# Editing a minibinder against a DUF3293 domain-containing protein

The target is a DUF3293 domain-containing protein from Pleurocapsales.

Target sequence: MHQQRNLAKVNAALQTAYEQAIYEVYYGQETIKIYIGEYCRPLDYLIAKCDYAPRSLTNRPTWALITAANPYSKPLSELENQQRQQKLIEYLQELPWSWLDAVGKDRTGVWTPEPSLLILGIDRFEAIAIGQKFEQNALVYGELNQPAELQWL

Starting binder: QETYLKLPGVTFKVPEDADRKILKFLQFLVEVFNKKEDVDEEDLEEFIEGLKDSAKKYGVDLEEVN

Computed backbone of the complex, before any changes:
Amino acid sequence: MHQQRNLAKVNAALQTAYEQAIYEVYYGQETIKIYIGEYCRPLDYLIAKCDYAPRSLTNRPTWALITAANPYSKPLSELENQQRQQKLIEYLQELPWSWLDAVGKDRTGVWTPEPSLLILGIDRFEAIAIGQKFEQNALVYGELNQPAELQWL
Amino acid sequence: QETYLKLPGVTFKVPEDADRKILKFLQFLVEVFNKKEDVDEEDLEEFIEGLKDSAKKYGVDLEEVN
Repeated sequence: MHQQRNLAKVNAALQTAYEQAIYEVYYGQETIKIYIGEYCRPLDYLIAKCDYAPRSLTNRPTWALITAANPYSKPLSELENQQRQQKLIEYLQELPWSWLDAVGKDRTGVWTPEPSLLILGIDRFEAIAIGQKFEQNALVYGELNQPAELQWL
Repeated sequence: QETYLKLPGVTFKVPEDADRKILKFLQFLVEVFNKKEDVDEEDLEEFIEGLKDSAKKYGVDLEEVN
């Protein structure tokens, strides 16, 4: 219900930019690439085979990729975005989920990559709250063996 | 000490035995909602349902206080 009202506030150019981005997740020496609307088999394999939430109070096969950078898509300085990323990390340290380092990138290489985190075991309602706290327009949400989707906030 | 989650026109009591991280997260959810502008009754009802569902996933049954 709230998603339909949120979509009414987003223009087509912004939606296209988010849908065309590449979301990279880092695990060891591997880089996993997530594309909106597509399956991500390396991520599915990681979630299915690894116990990424050994201290989590929930072990659900869902995830969210969230950035604290550039609130409401308004560019901030590198220093300001570093401070926001650190606040997101500190906040997550007090919560029950594990996370991996990630980045959102423009496919054309025009805009500056946005530092992000892939949060494991978080559901959609919980992810929306974090994204809203950090003043974001959207986050990427997914479930094991399902296409990644763009969640408007 | 007793912990309460306060929303417009309704308050929930959190069980004393709730996990500390889960309590902190539930307080976070309420804080985010209470800072929103232009929310209506339907928005509040949907949030309350989501809050209860989230708490229940972690073994926390929220009790509405009169």

All structures and changes in binding described here are computed, and none has been confirmed by measurement.

## Round 1: L29Q/D43Y/G50E

Is it true, as a colleague thinks, that L29Q/D43Y/G50E binds more poorly than its parent, the starting binder?

Prediction: No, it is expected to bind more strongly. Binder Q29 lies against target F125, as the leucine did. On the binder's second helix, E50 also reaches F125, which glycine only grazed, and Y43 trades the aspartate's hydrogen bond to target H2 for packing against target R5. Fuller coverage of the target may help, but no edit can be credited individually. All three enter the parent, the design on which further edits are made.

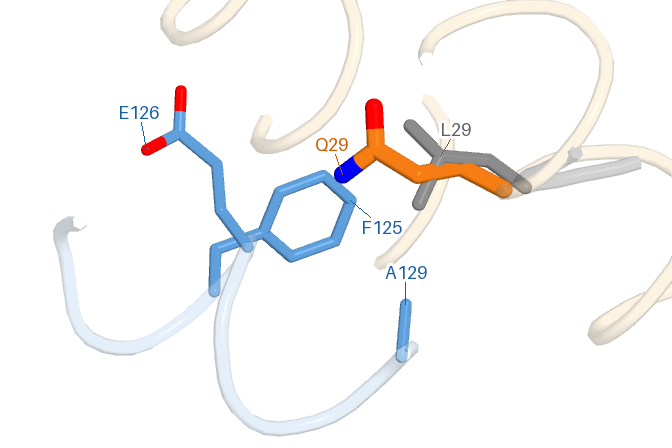
L29Q near target F125, E126 and A129, with the old side chain gray, the new one orange and target residues blue. Dashes in these pictures mark polar contacts in a single prediction; the discussion ignores those that don't recur across predictions.

## Round 2: F28L/E64R

Would F28L/E64R likely compromise the binder's hold on the target?

Prediction: Unlikely; the modelled hold tightens. On the binder's first helix, F28 touches target Y91, A129, I130 and K133. The smaller leucine keeps Y91 and K133, while binder V32 gains contact with target Q132. Binder loop position 64 has no lasting contact either way, so a better fit at 28 is plausible, though not isolated. Both edits are carried forward.

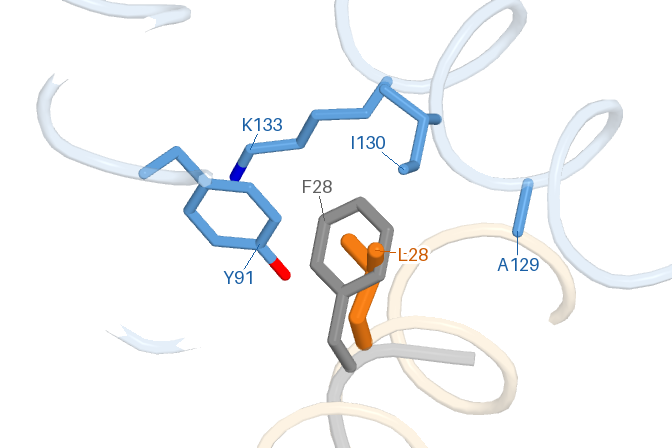
F28L among target Y91, A129, I130 and K133.

## Round 3: K21L/K36S

With K21L/K36S, does the binder become less sticky toward the target?

Prediction: Yes, it is predicted to be far less sticky. In the parent, K21 on the first helix rests against target E94, L95 and P96, and loop residue K36 hydrogen-bonds to target Q132. The variant cannot be placed reliably on the target, so its contacts are unknown. Losing either lysine's reach could matter. The parent stays.

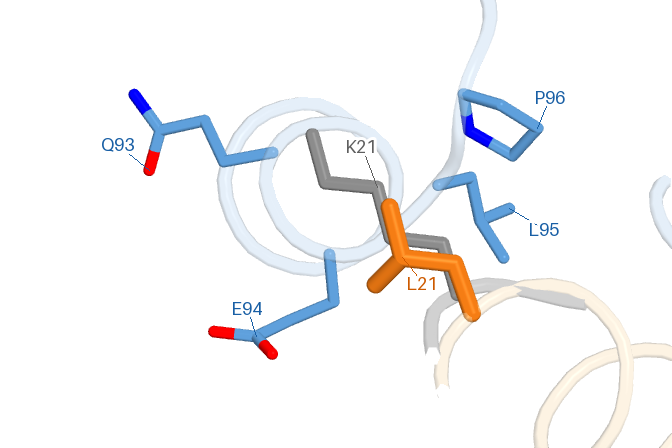
K21L beside target Q93, E94, L95 and P96.

## Round 4: E46Y

What effect does E46Y have on affinity for the target?

Prediction: Computed affinity decreases. E46, on the binder's second helix, touches target M1, hydrogen-bonds to the backbone of H2 and forms a salt bridge with R5. Tyrosine sustains none of this, probably because it lacks the negatively charged carboxylate. A new contact between binder K57 and target S56 does not appear to compensate, and the edit is dropped.

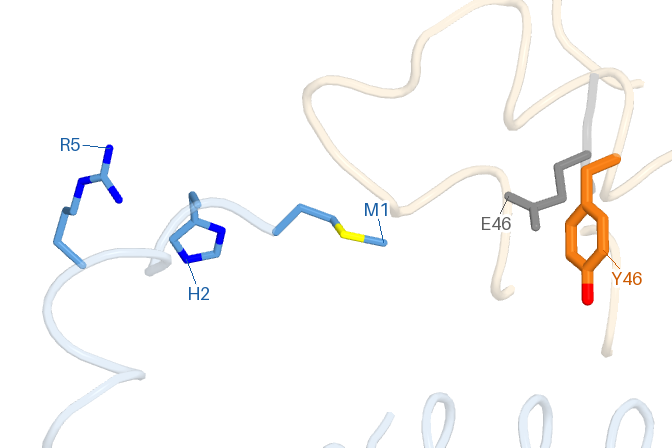
E46Y with target M1, H2 and R5.

## Round 5: K21D/I22M/E46F

Does K21D/I22M/E46F make the binder–target association less stable?

Prediction: Yes, the modelled association is much less stable. No trustworthy bound structure emerges. In the parent, K21 lies along target E94 to P96, I22 touches P96, and E46 pairs with target R5. Aspartate at 21 might repel E94, and phenylalanine at 46 cannot form a salt bridge, but the edits' effects cannot be separated. None is kept.

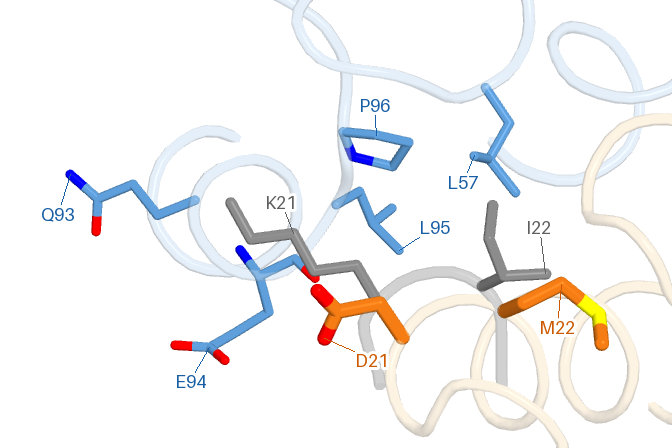
K21D and I22M near target L57, Q93, E94, L95 and P96.

## Round 6: K21M/E50V

A colleague expects K21M/E50V to bind more poorly than the parent. Do you agree?

Prediction: Yes, predicted binding is far poorer. Methionine removes the charge from binder position 21, next to target E94, and valine shortens the binder side chain that meets target F125. The variant's placement is too uncertain to show what replaces those contacts, and this round alone cannot assign blame. The parent is unchanged.

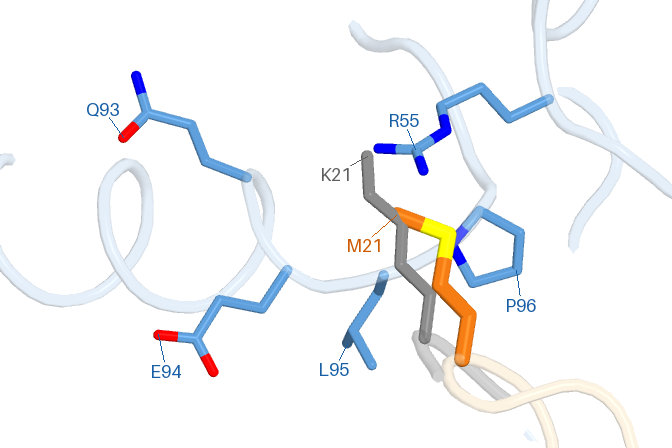
K21M with target R55, Q93, E94, L95 and P96.

## Round 7: Y43L

Is Y43L likely to loosen the binder's hold?

Prediction: Yes, the hold is expected to weaken. Binder Y43 lies against target H2 and R5, whereas leucine makes no persistent contact. A broad aromatic ring may suit the flat histidine and arginine groups better than a shorter aliphatic chain does. Binder K21 gains a hydrogen bond to the backbone of target Q93, but the edit is set aside.

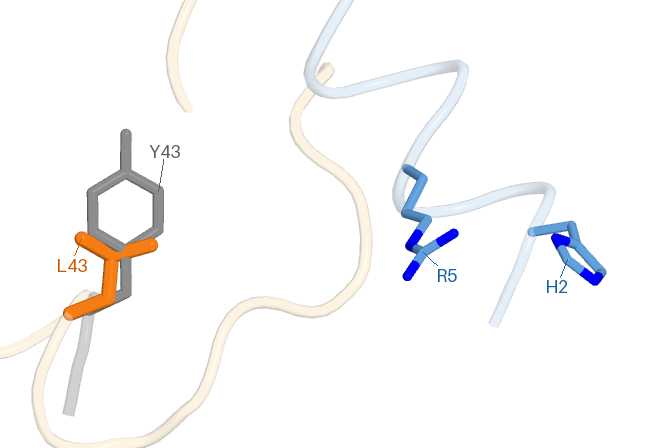
Y43L beside target H2 and R5.

## Round 8: Y58M

Does Y58M leave the binder less sticky toward the target?

Prediction: No, it is computed to be about equally sticky. Y58, on the binder's second helix, packs against target E126 and hydrogen-bonds to it. Methionine only brushes target S56, W97 and E126. Binder K57 also loses its salt bridges to target D123 and E126, while binder S54 gains a hydrogen bond to E126. The contacts do not readily explain why these losses cost so little. The parent keeps Y58.

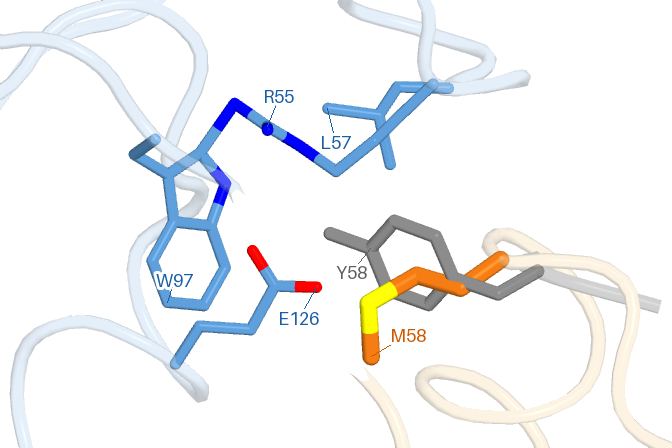
Y58M near target R55, L57, W97 and E126.

## Round 9: L28V

How would you evaluate the effect of L28V on affinity?

Prediction: Modelled affinity falls. Binder L28 spans target Y91 and K133, but valine reaches only Y91. Being shorter and branched near the backbone, valine probably fills this site less well, and it is generally less favorable in helices. Binder K35 no longer sits close to the like charge of target K133, apparently too small a relief. L28 stays.

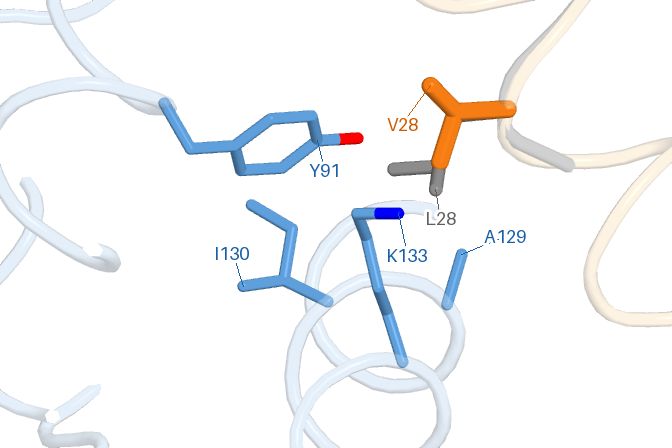
L28V among target Y91, A129, I130 and K133.

## Round 10: Y43D

Does Y43D destabilize the association?

Prediction: Yes, computed stability drops sharply. Restoring the starting aspartate at binder position 43 recovers a hydrogen bond to target H2 but gives up the ring's packing against H2 and R5. This isolates one edit from round 1 and, together with Y43L, suggests that aromatic surface serves better here than a small acid or an aliphatic group. Y43 is retained.

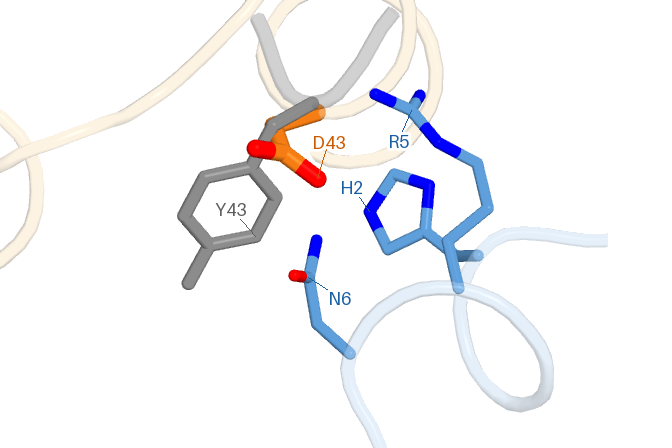
Y43D with target H2, R5 and N6.

## Round 11: E50V

Is a colleague justified in thinking that E50V binds more poorly than the parent?

Prediction: Yes, it is predicted to bind far more poorly. Binder E50 leans on target F125, and with valine no dependable complex is obtained. Glutamate's length, charge or greater preference for helices could each matter. Because E50V alone is so damaging, round 6 says little about K21M. The parent keeps E50.

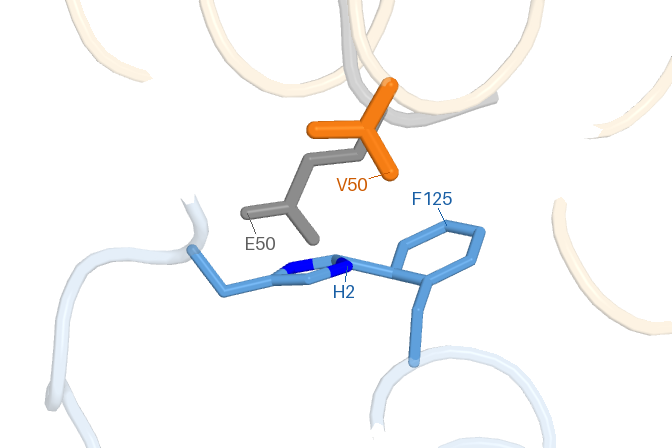
E50V near target H2 and F125.

## Round 12: F25L

Would F25L likely compromise the hold on the target?

Prediction: Unlikely; the hold is expected to tighten. On the binder's first helix, F25 touches target L95, W97, E126 and I130, while leucine keeps only W97 and E126. However, binder K24 now meets target Y91, and binder L28 meets I130. The smaller side chain may let the helix settle more snugly. F25L joins the parent.

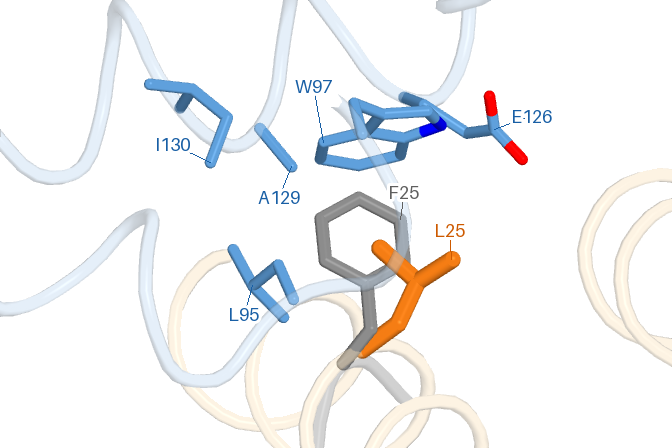
F25L among target L95, W97, E126, A129 and I130.

## Round 13: Q29Y/S54M

With Q29Y/S54M, is the binder less sticky?

Prediction: Yes, it is modelled as much less sticky. Binder Q29 and S54 touch target F125 from the first and second helices, respectively. Both edits add bulk, so either or both might crowd that ring, but there is no reliable bound arrangement to inspect. The pair is discarded.

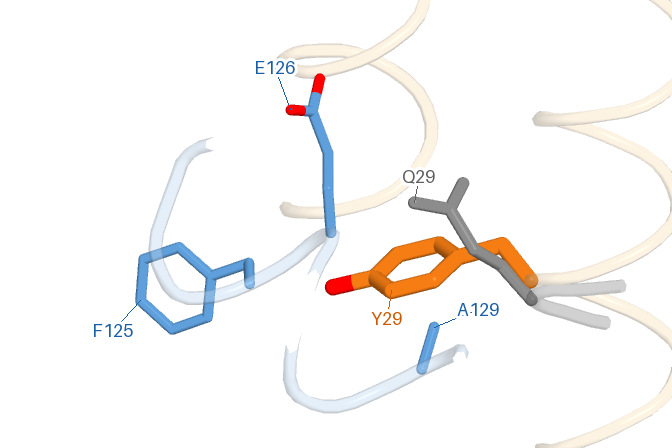
Q29Y beside target F125, E126 and A129.

## Round 14: E50G/S54F

What happens to affinity with E50G/S54F?

Prediction: Expected affinity decreases greatly. Binder E50 and S54 both contact target F125 in the parent, whereas the variant's position on the target is unresolved. Glycine removes a packing side chain and may loosen the helix, while a rigid phenylalanine may not fit at 54. Neither effect is isolated, and neither edit is kept.

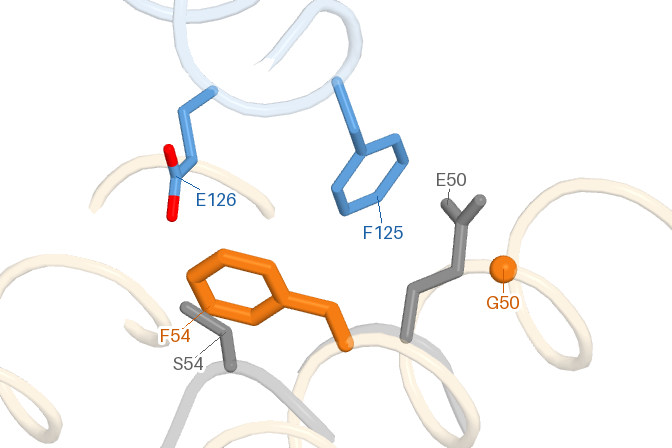
S54F and E50G with target F125 and E126.

## Round 15: L25F/Q29I

Does L25F/Q29I make the complex less stable?

Prediction: Yes, predicted stability declines. Binder F25 regains target L95 and I130, and binder I29 still touches target F125. Yet binder K24 loses target Y91, and binder L28 loses target A129 and I130. This roughly reverses round 12, suggesting that the ring hinders its neighbors, although Q29I may contribute. The parent stands.

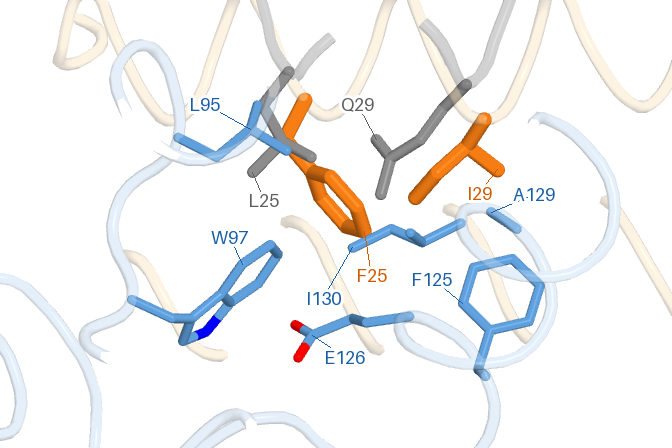
L25F and Q29I near target L95, W97, F125, E126, A129 and I130.

## Round 16: S54M

A colleague suspects that S54M binds more poorly than the parent. Is that so?

Prediction: No, it is computed to bind more strongly. Serine at binder position 54 touches target F125, while methionine covers both F125 and E126. Binder Q29 also gains a hydrogen bond to the F125 backbone. A flexible chain seems to fill the available space, which points to Q29Y, alone or in combination, as the problem in round 13. S54M is kept.

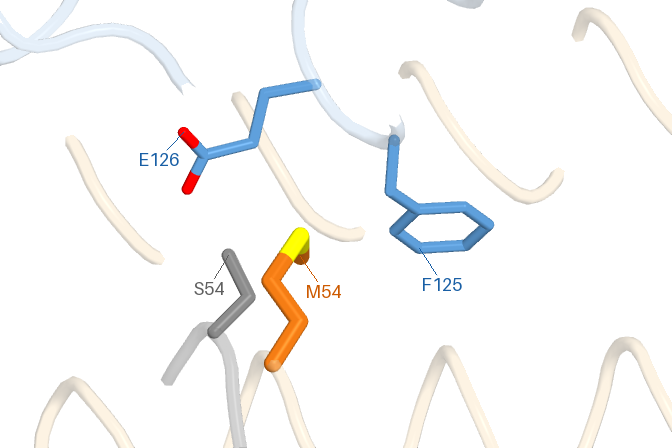
S54M beside target F125 and E126.

## The final design: F25L/F28L/L29Q/D43Y/G50E/S54M/E64R

The best design overall comes from round 16. Its interface is modelled with confidence, and it is predicted to bind far better than the starting binder.

Final sequence: QETYLKLPGVTFKVPEDADRKILKLLQLQVEVFNKKEDVDEEYLEEFIEELKDMAKKYGVDLERVN

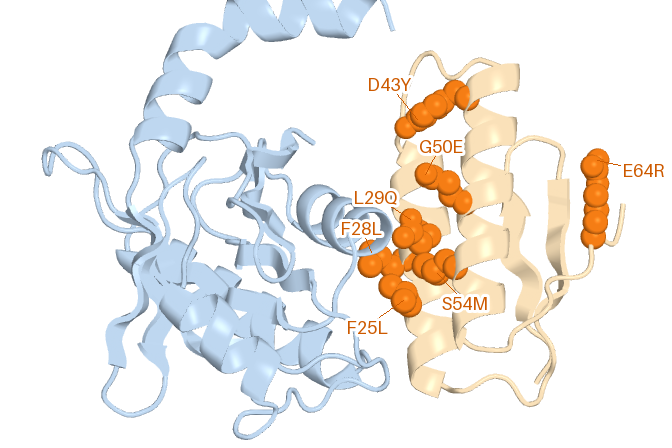
The whole final complex, with the target pale blue, the binder pale orange and side chains that differ from the start as orange spheres.

## What this target wants from a binder

The predictions favor medium-sized hydrophobic side chains on the binder's first helix: L25 against target W97 and E126, and L28 against target Y91, A129, I130 and K133. Around target F125, they favor flexible, fairly long side chains, with binder Q29, E50 and M54 joining the ring of F47.

Long charged residues line the edges. Binder K21 and K24 lie over target E94 and L95, E31 pairs with target K133, K36 hydrogen-bonds to target Q132, and K57 pairs with target D123 and E126, though none is tested alone. The predictions also favor binder Y43 and E46, which meet the target's N-terminus in earlier parents, although those contacts are not evident in the final model. Binder position 58 accepts tyrosine or methionine.

In the binder, the predictions argue against phenylalanine at 25, valine at 28 or 50, leucine or aspartate at 43, tyrosine at 46 and probably tyrosine at 29. Replacements of K21 and phenylalanine at 54 appear only alongside other edits, so their poor predicted outcomes are weaker grounds for avoiding them.